# A nanobody against a bacterial glutaredoxin

The binder covers a face of this bacterial glutaredoxin made of a glycine-rich loop carrying an arginine, an exposed strand edge, a helix that begins with two aspartates, and a further helix near the C-terminus. All structures here are computed, and any effect on binding is a prediction, not a measurement.

Target sequence: MDSLILKNQITIFTTTYCPYCTFAKDFLTRNALPFVEIDVTGNTSFREDLVKKTGGRTTVPQIFIGETSIGGYDDLMALSKTNNFEKLLKNAGIMLKNPLD

Starting nanobody: QVQLQESGGGLVQAGGSLRLSCAKSGRGDDILQYGWFRQAPGKEREFVAAISVASGRTNYADSVKGRFTILRDKGMNTAYLQMNSLEPEDTAVYYCAAKAIDESGRGGFEFWGQGTQVTVSS

Structure prediction before any mutation:
Amino acid sequence: MDSLILKNQITIFTTTYCPYCTFAKDFLTRNALPFVEIDVTGNTSFREDLVKKTGGRTTVPQIFIGETSIGGYDDLMALSKTNNFEKLLKNAGIMLKNPLD
Amino acid sequence: QVQLQESGGGLVQAGGSLRLSCAKSGRGDDILQYGWFRQAPGKEREFVAAISVASGRTNYADSVKGRFTILRDKGMNTAYLQMNSLEPEDTAVYYCAAKAIDESGRGGFEFWGQGTQVTVSS
């Protein structure tokens, strides 16, 4: 788990046939925010580890900015409307090139 | 730095209710999430509930769903855990925790209160 969540990247955990995972990836892509996708479909042991790593979150997508778990799609969108989003990106060495769409 | 102080613990009979409070003090850090954890004697600390400050989304352990509610105030200086339909199995020390933006990039719940005892008698 920890080798996949790197402090200088955005990491998104997904499953197959996950509309909110697609929405989250679309948001990151249109804002030129590179990310690494980890598909956890059918991997019960890995999903249990992810619940522990996120502090109890059981759904997908699960999004990390650097080593910080921010939650799912709704959390990403709500956070993106605050000054804290850019702070988290900066702490992970990620610079916004343009204002968020 | 962020300091957290729990209050509201105590003795209650099964079926009763308690509300725990978690007051944040200190300055500097923006809080992303508040969480509640608990530890019963001889057991590992376990997750109870969390709330994301920006979205208001909540998550609960299965064992407390429908009985416990995590809340936050408008200023987000205080988080609450409303505990209803308490059972003897809920007896534990309850800890408030916070996940903040930190330039170290640590992630996870970094700040912890000292704990408050909840005892549910049968």
């Amino acid at each position: 788990m920890d080798s996949l969540i790197l402090k200088n990247q955005i990491t998104i955990f997904t499953t197959t046939y996950c509309p909110y995972c697609t929405f989250a990836k679309d948001f990151l892509t249109r804002n030129a925010l590179p990310f690494v996708e980890i598909d956890v479909t059918g991997n019960t042991s890995f999903r249990e580890d992810l619940v522990k790593k996120t502090g109890g979150r059981t759904t997908v997508p699960q999004i990390f900015i650097g080593e910080t778990s921010i939650g799912g799609y709704d959390d990403l969108m709500a956070l993106s409307k605050t000054n804290n989003f850019e702070k988290l990106l900066k702490n992970a060495g990620i610079m916004l090139k343009n204002p968020l769409d | 730095q962020v300091q957290l102080q729990e209050s509201g613990g105590g003795l209650v009979q099964a079926g009763g209710s308690l509300r725990l409070s978690c007051a944040k003090s200190g300055r500097g850090d923006d809080i992303l999430q508040y969480g509640w954890f608990r530890q019963a004697p001889g057991k590992e600390r376990e997750f109870v509930a969390a709330i994301s400050v920006a979205s208001g989304r909540t998550n609960y352990a299965d064992s407390v769903k429908g009985r416990f509610t995590i809340l936050r105030d408008k200023g987000m200086n205080t988080a609450y855990l409303q505990m209803n339909s308490l059972e003897p199995e809920d007896t534990a020390v309850y800890y408030c925790a916070a996940k903040a933006i930190d330039e170290s990039g640590r992630g996870g719940f970094e700040f912890w209160g000292q704990g408050t005892q909840v005892t549910v008698s049968s």

Numbering is sequential along each chain and follows no antibody scheme. Both chains have an Arg57. Mutations always refer to the binder, and each candidate is built on the incumbent, the best design so far.

Initially, the binder's CDR2 meets the target's Arg57, Asp74, Asp75 and Ala78. CDR1 and CDR3 share the target helix running from Asn84 to Asn91, and CDR3 also reaches the strand at Ser69. The binder's framework Phe47 rests against the target's Gly55 and Gly56.

## The C-terminal helix and the aspartate pair

The first candidate is D30N/L32Y/G105D. The binder's Asp30 touches the target's Asn84 and forms a salt bridge with Lys87, while Leu32 lies against target Leu88 and Gly105 grazes target Glu67. Predicted binding after these mutations is far worse than the incumbent's, and no reliable pose emerges. Losing the salt bridge and placing an acid near Glu67 are both plausible costs.

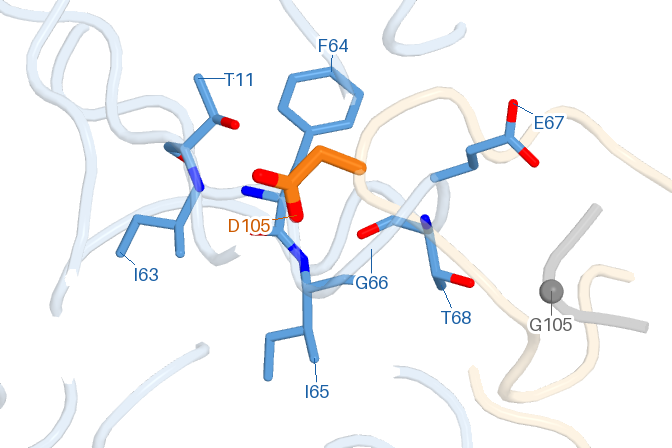
G105D laid onto the earlier pose near target Glu67 and Thr68, with the old side chain gray, the new one orange and target residues blue. Each close-up shows one of several predicted models, with close polar atoms joined by dashes; the discussion ignores those that don't recur across predictions.

In R57N/D102K/F109R, the binder's Arg57 starts out paired with target Asp74, the backbone of Asp102 hydrogen-bonds to target Asn91, and Phe109 brushes target Gly55. Where these mutations are made, modelled affinity falls steeply, and the binder's placement becomes uncertain. A short, neutral asparagine cannot replace the ion pair, though the other changes may contribute.

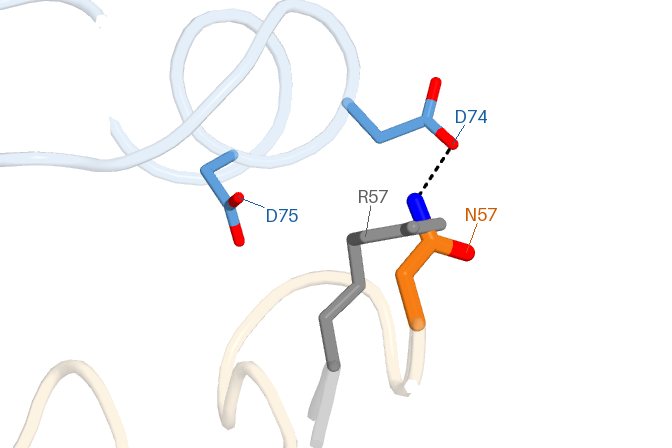
R57N beside the target's Asp74 and Asp75.

S52N/I101V changes a serine that hydrogen-bonds to the target's Arg57 and Asp75, and an isoleucine touching its Asn84, Lys87 and Leu88. With this pair, the binder likely ranks above the incumbent, and both mutations carry forward. Asn52 keeps the serine's bonds and adds one to the backbone of target Ile70, while Val101 gives up Leu88. The binder's Leu32 now reaches target Asn84, and its Asn59 bonds to the target's Gly55 backbone. The amide's longer reach may help, but neither mutation is isolated.

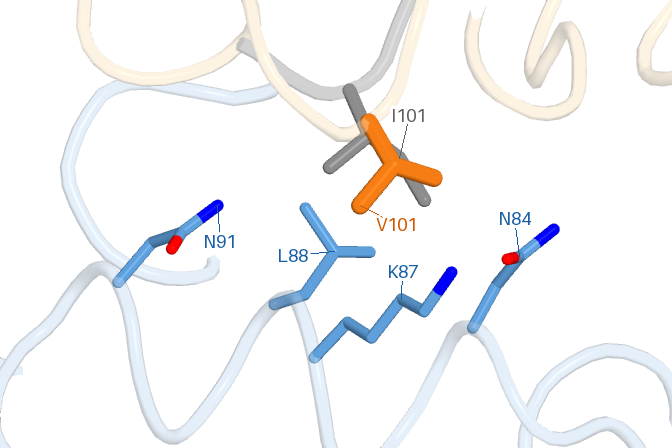
I101V against the target's Asn84, Lys87, Leu88 and Asn91.

V101F/G107F replaces the valine resting against target Asn84 and Lys87, and a glycine skimming target Glu67 and Thr68. Binding is predicted to be much weaker than the incumbent's, with no dependable docking. One or both aromatic rings may be too large for these sites.

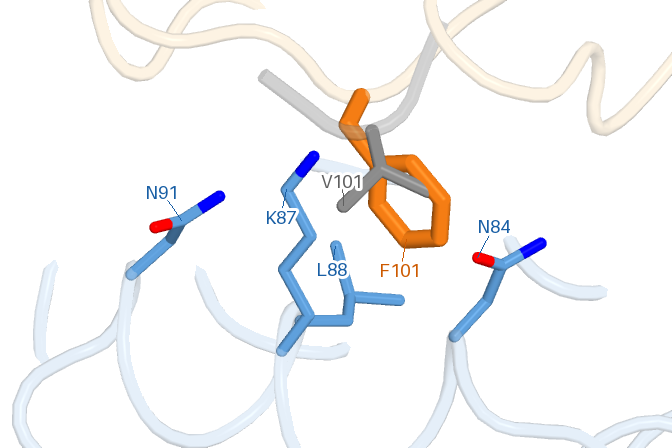
V101F beside the target's Asn84, Lys87 and Leu88.

S55A/V101I alters Ser55, which touches and hydrogen-bonds to target Asp75, and returns the valine beside target Asn84 and Lys87 to isoleucine. Computed affinity drops sharply, and the complex is poorly defined. Since the starting design accommodates Ile101, suspicion falls mainly on the loss of the serine hydroxyl.

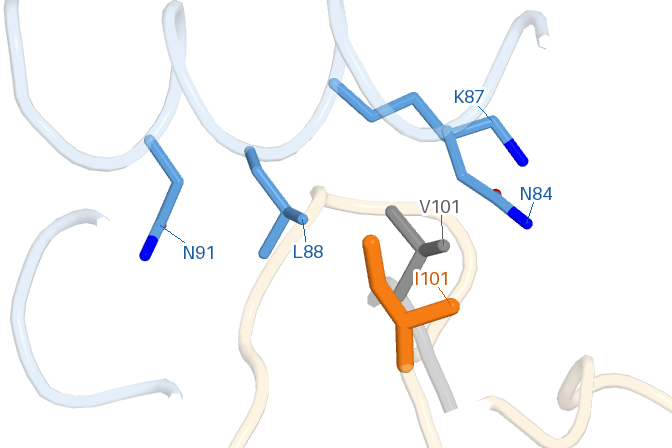
V101I next to the target's Asn84, Lys87 and Leu88.

## The CDR2 tip and the flanking loops

In A54Y/N59K/R106K, Ala54 initially touches target Ala78, Asn59 bonds to the target's Gly55 backbone and leans on its Arg57, and Arg106 grazes target Glu67. This binder likely ranks far below the incumbent and has no settled orientation. Tyrosine may crowd the helix, and Lys59 would bring positive charge toward the target's arginine.

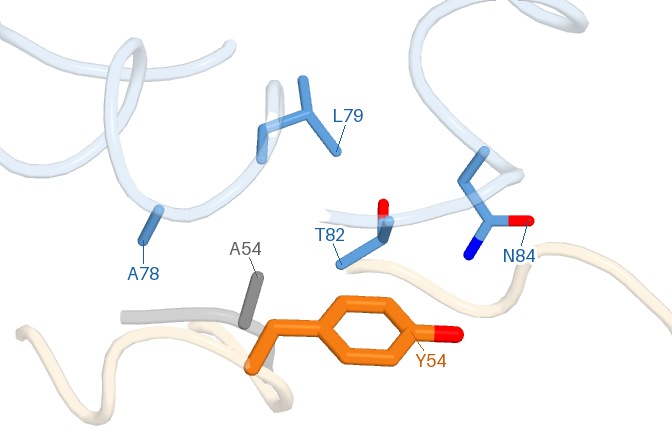
A54Y laid onto the earlier pose near target Ala78, Leu79 and Thr82.

D30T/G107R changes marginal contacts: in this incumbent Asp30 only brushes target Asn84, and Gly107 brushes target Glu67 and Thr68. Predicted binding is far poorer than the incumbent's, without a trustworthy pose. Such light contacts do not explain the loss, although the acid near target Lys87 or the glycine's flexibility could matter.

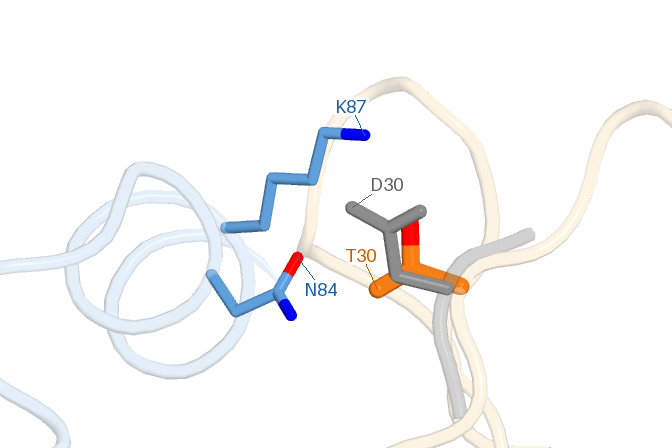
D30T laid onto the earlier pose beside target Asn84 and Lys87.

L32H/A54M/S104G replaces the leucine against target Asn84 and Leu88, the alanine against target Ala78, and a serine with no lasting contact. Where these are made, expected affinity plunges and the docking is unresolved. Histidine is a more polar partner for Leu88, and methionine may not fit where alanine does.

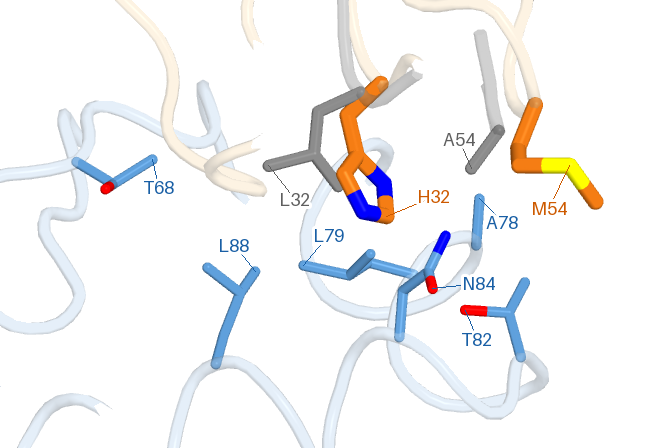
A54M and L32H laid onto the earlier pose near target Ala78, Leu79, Asn84 and Leu88.

S55Y/N59D/R106I affects Ser55, bonded to target Asp75, Asn59, beside the target's Gly55 and Arg57, and Arg106, just reaching target Glu67. The candidate likely binds far less well than the incumbent, and its position is uncertain. Tyrosine's hydroxyl lies much farther from the backbone than serine's, so it may miss Asp75.

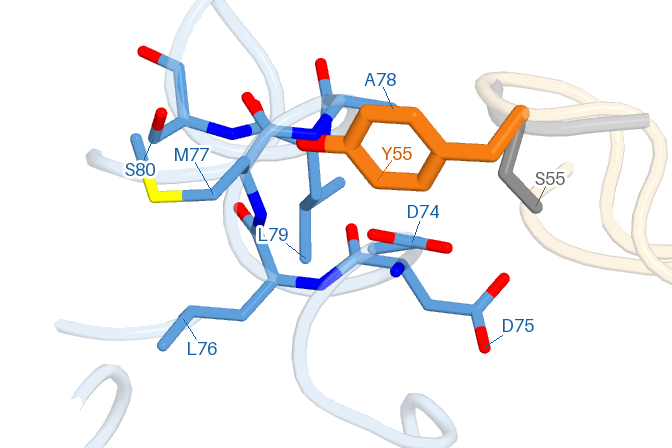
S55Y laid onto the earlier pose near target Asp74, Asp75 and Ala78.

S55N/S104D changes the same partner of target Asp75, along with Ser104, which has no regular partner. Modelled binding is much worse than the incumbent's, and no convincing complex forms. Asparagine can donate a hydrogen bond, but perhaps not with serine's geometry. Alanine, tyrosine and asparagine at position 55 all accompany large losses, though none is tried alone.

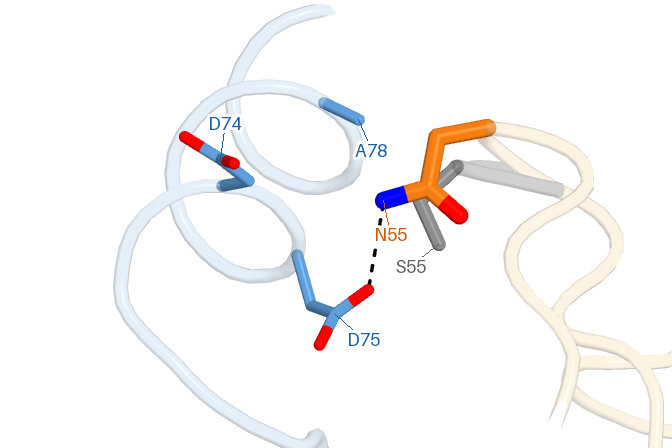
S55N beside the target's Asp74, Asp75 and Ala78.

D30F/A54S replaces the aspartate grazing target Asn84 and the alanine touching target Ala78. Predicted affinity falls a long way, leaving the pose in doubt. Serine is small, so bulk at position 54 is an unlikely explanation here. Its polarity, or the exchange of an acid for a ring at position 30, may be responsible.

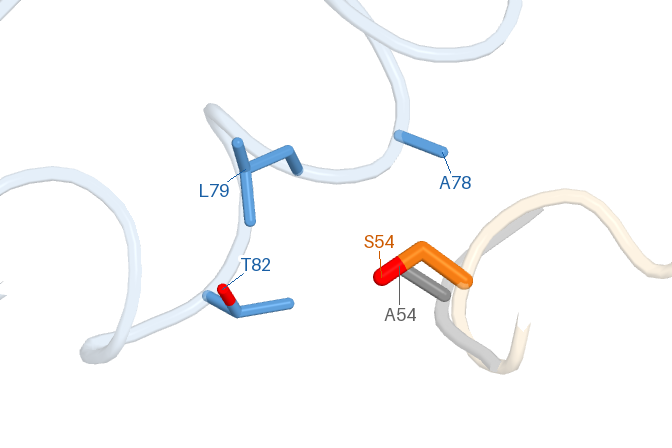
A54S near the target's Ala78, Leu79 and Thr82.

## The arginine loop and the strand edge

Q33E changes a CDR1 glutamine that only just reaches the target's Arg57. With this mutation, the binder likely ranks above the incumbent, and it takes over. Glu33 forms a salt bridge with that arginine, probably the source of the gain, since charge is added with little change in shape. The binder's Asn52 loses its hydrogen bonds to target Arg57 and Asp75 but rests against Asp75. Phe47 regains contact with target Gly56, and Lys99 with the target's Ser69 backbone.

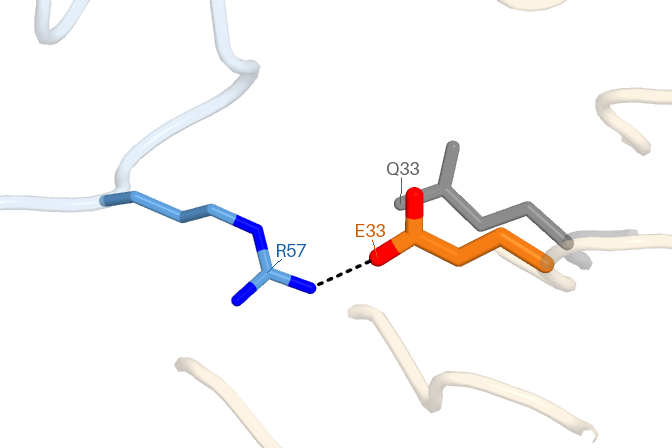
Q33E facing the target's Arg57.

In N59Y/K99Q/D102L, Asn59 by now only skims the target's Gly55, Gly56 and Arg57. Lys99 bonds to the backbone of target Ser69, and the backbone of Asp102 to target Asn91. Predicted binding is better than the incumbent's, so all three mutations are retained. Tyr59 lies against target Gly56 and Arg57, while Gln99 and Leu102 preserve the existing bonds and Leu32 loses target Asn84. A flat ring suits a glycine-rich loop and may explain the gain, though the credit cannot be divided.

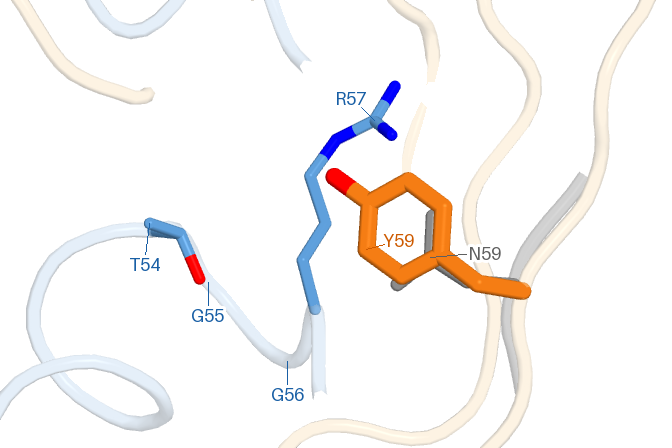
N59Y beside the target's Thr54, Gly55, Gly56 and Arg57.

## CDR3 and the cleft beside Asp75

S104D, now alone, changes a serine with no persistent target contact. Where it is made, computed affinity declines, and the incumbent stays. The backbone of Asp104 forms a hydrogen bond with target Lys7, so the contacts do not account for the loss.

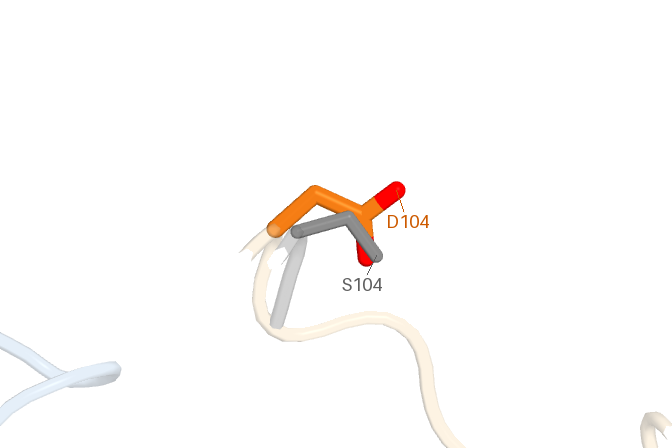
S104D, with no target residue close enough to draw.

N52H/E103D replaces the asparagine resting against target Asp75 and a glutamate brushing target Asn91. The binder likely ranks well below the incumbent, with no clear placement. A rigid ring may fit poorly between the target's Arg57 and Asp75, although the shorter acid could also matter.

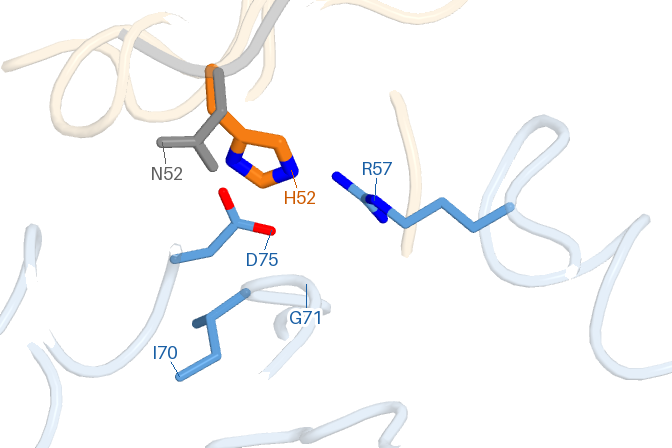
N52H among the target's Arg57, Ile70, Gly71 and Asp75.

N52Y/V101M changes that asparagine beside target Asp75 and the valine now touching target Asn84 and Leu88. Binding is predicted to be far worse than the incumbent's. Tyr52 contacts the target's Arg57, Ile70, Gly71 and Asp75, and hydrogen-bonds to its Ser69 and Gly71 backbone. Met101 adds target Lys87, and the binder's Ala54, Arg57 and Gln99 gain contacts too. However, the salt bridges from Asp30 to target Lys87 and from Glu33 to target Arg57 disappear, as does Leu32's contact with target Leu88. The larger side chains seem to win contacts at the expense of CDR1's grip.

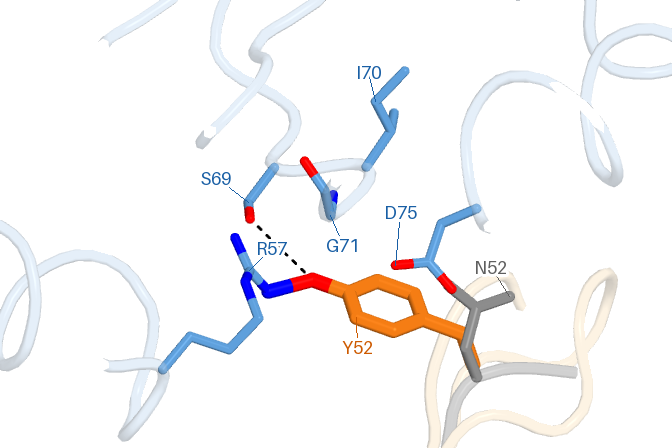
N52Y among the target's Arg57, Ser69, Ile70, Gly71 and Asp75.

R57Y/Q99L/V101Q replaces the binder's arginine paired with target Asp74, the glutamine bonded to the target's Ser69 backbone, and the valine against target Asn84 and Leu88. Expected affinity collapses, and no credible pose remains. Any of the lost charge, the lost hydrogen-bonding side chain or the added polarity beside Leu88 could be responsible.

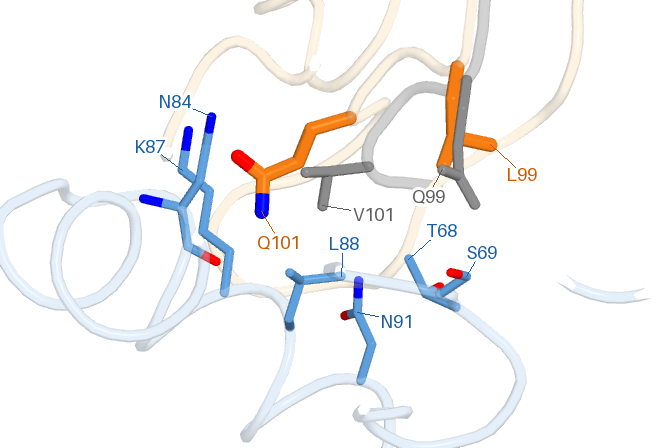
Q99L and V101Q laid onto the earlier pose near target Ser69, Asn84 and Leu88.

S104D/E110Q changes two CDR3 residues that lack stable target contacts. With both, the binder likely ranks above the incumbent and replaces it. Asp104 grazes target Lys7, Gln110 still has no steady partner, and Leu32 recovers target Asn84. Because S104D alone is unfavorable on the same background, E110Q makes the difference in this pairing. It offsets the added negative charge and may influence loop shape, but the contacts give no clear explanation.

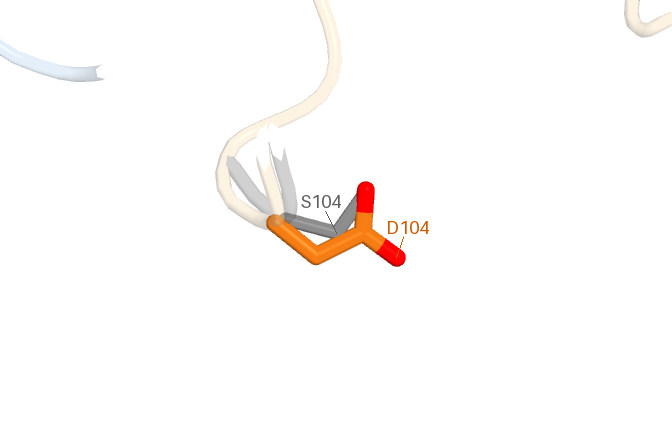
S104D, shown without target residues because none is near enough.

## The whole interface

The best design carries Q33E/S52N/N59Y/K99Q/I101V/D102L/S104D/E110Q. It is predicted to bind far better than the starting nanobody, with a confidently modelled interface.

Final nanobody: QVQLQESGGGLVQAGGSLRLSCAKSGRGDDILEYGWFRQAPGKEREFVAAINVASGRTYYADSVKGRFTILRDKGMNTAYLQMNSLEPEDTAVYYCAAQAVLEDGRGGFQFWGQGTQVTVSS

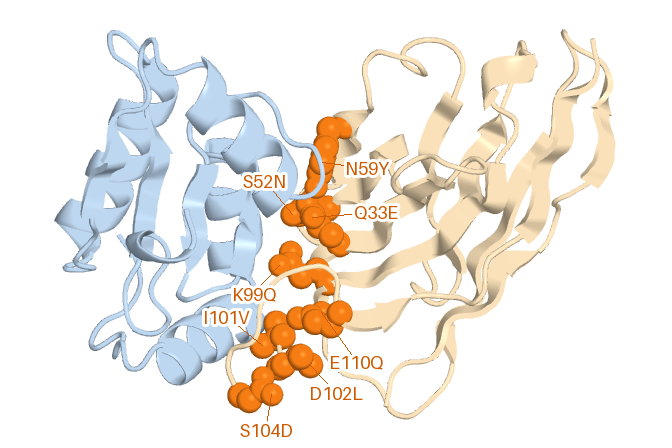
The final complex, with the target pale blue, the binder pale orange and side chains that differ from the start as orange spheres.

The predictions favor complementary charges: binder Glu33 against target Arg57, binder Arg57 against target Asp74, and binder Asp30 against target Lys87. Glu33 has the clearest support because it is introduced alone.

Along the helix bearing target Asp75 and Ala78, they favor compact residues, namely Asn52, Ala54 and a hydrogen-bonding Ser55. The target's glycine-rich loop accepts the aromatic Phe47 and Tyr59, while its Asn84 and Leu88 suit modest aliphatic side chains such as Leu32 and Val101. Position 99 appears to need a donor for the target's Ser69 backbone. Position 102 reaches target Asn91 through its own backbone and accommodates either aspartate or leucine.

The predictions discourage rings at position 52, enlargement at 54 or 101, replacement of Ser55 or Gly107, and adding Asp104 without Gln110. Most of these warnings rest on combined mutations and remain tentative. Extra contacts are not favored when they cost the salt bridges.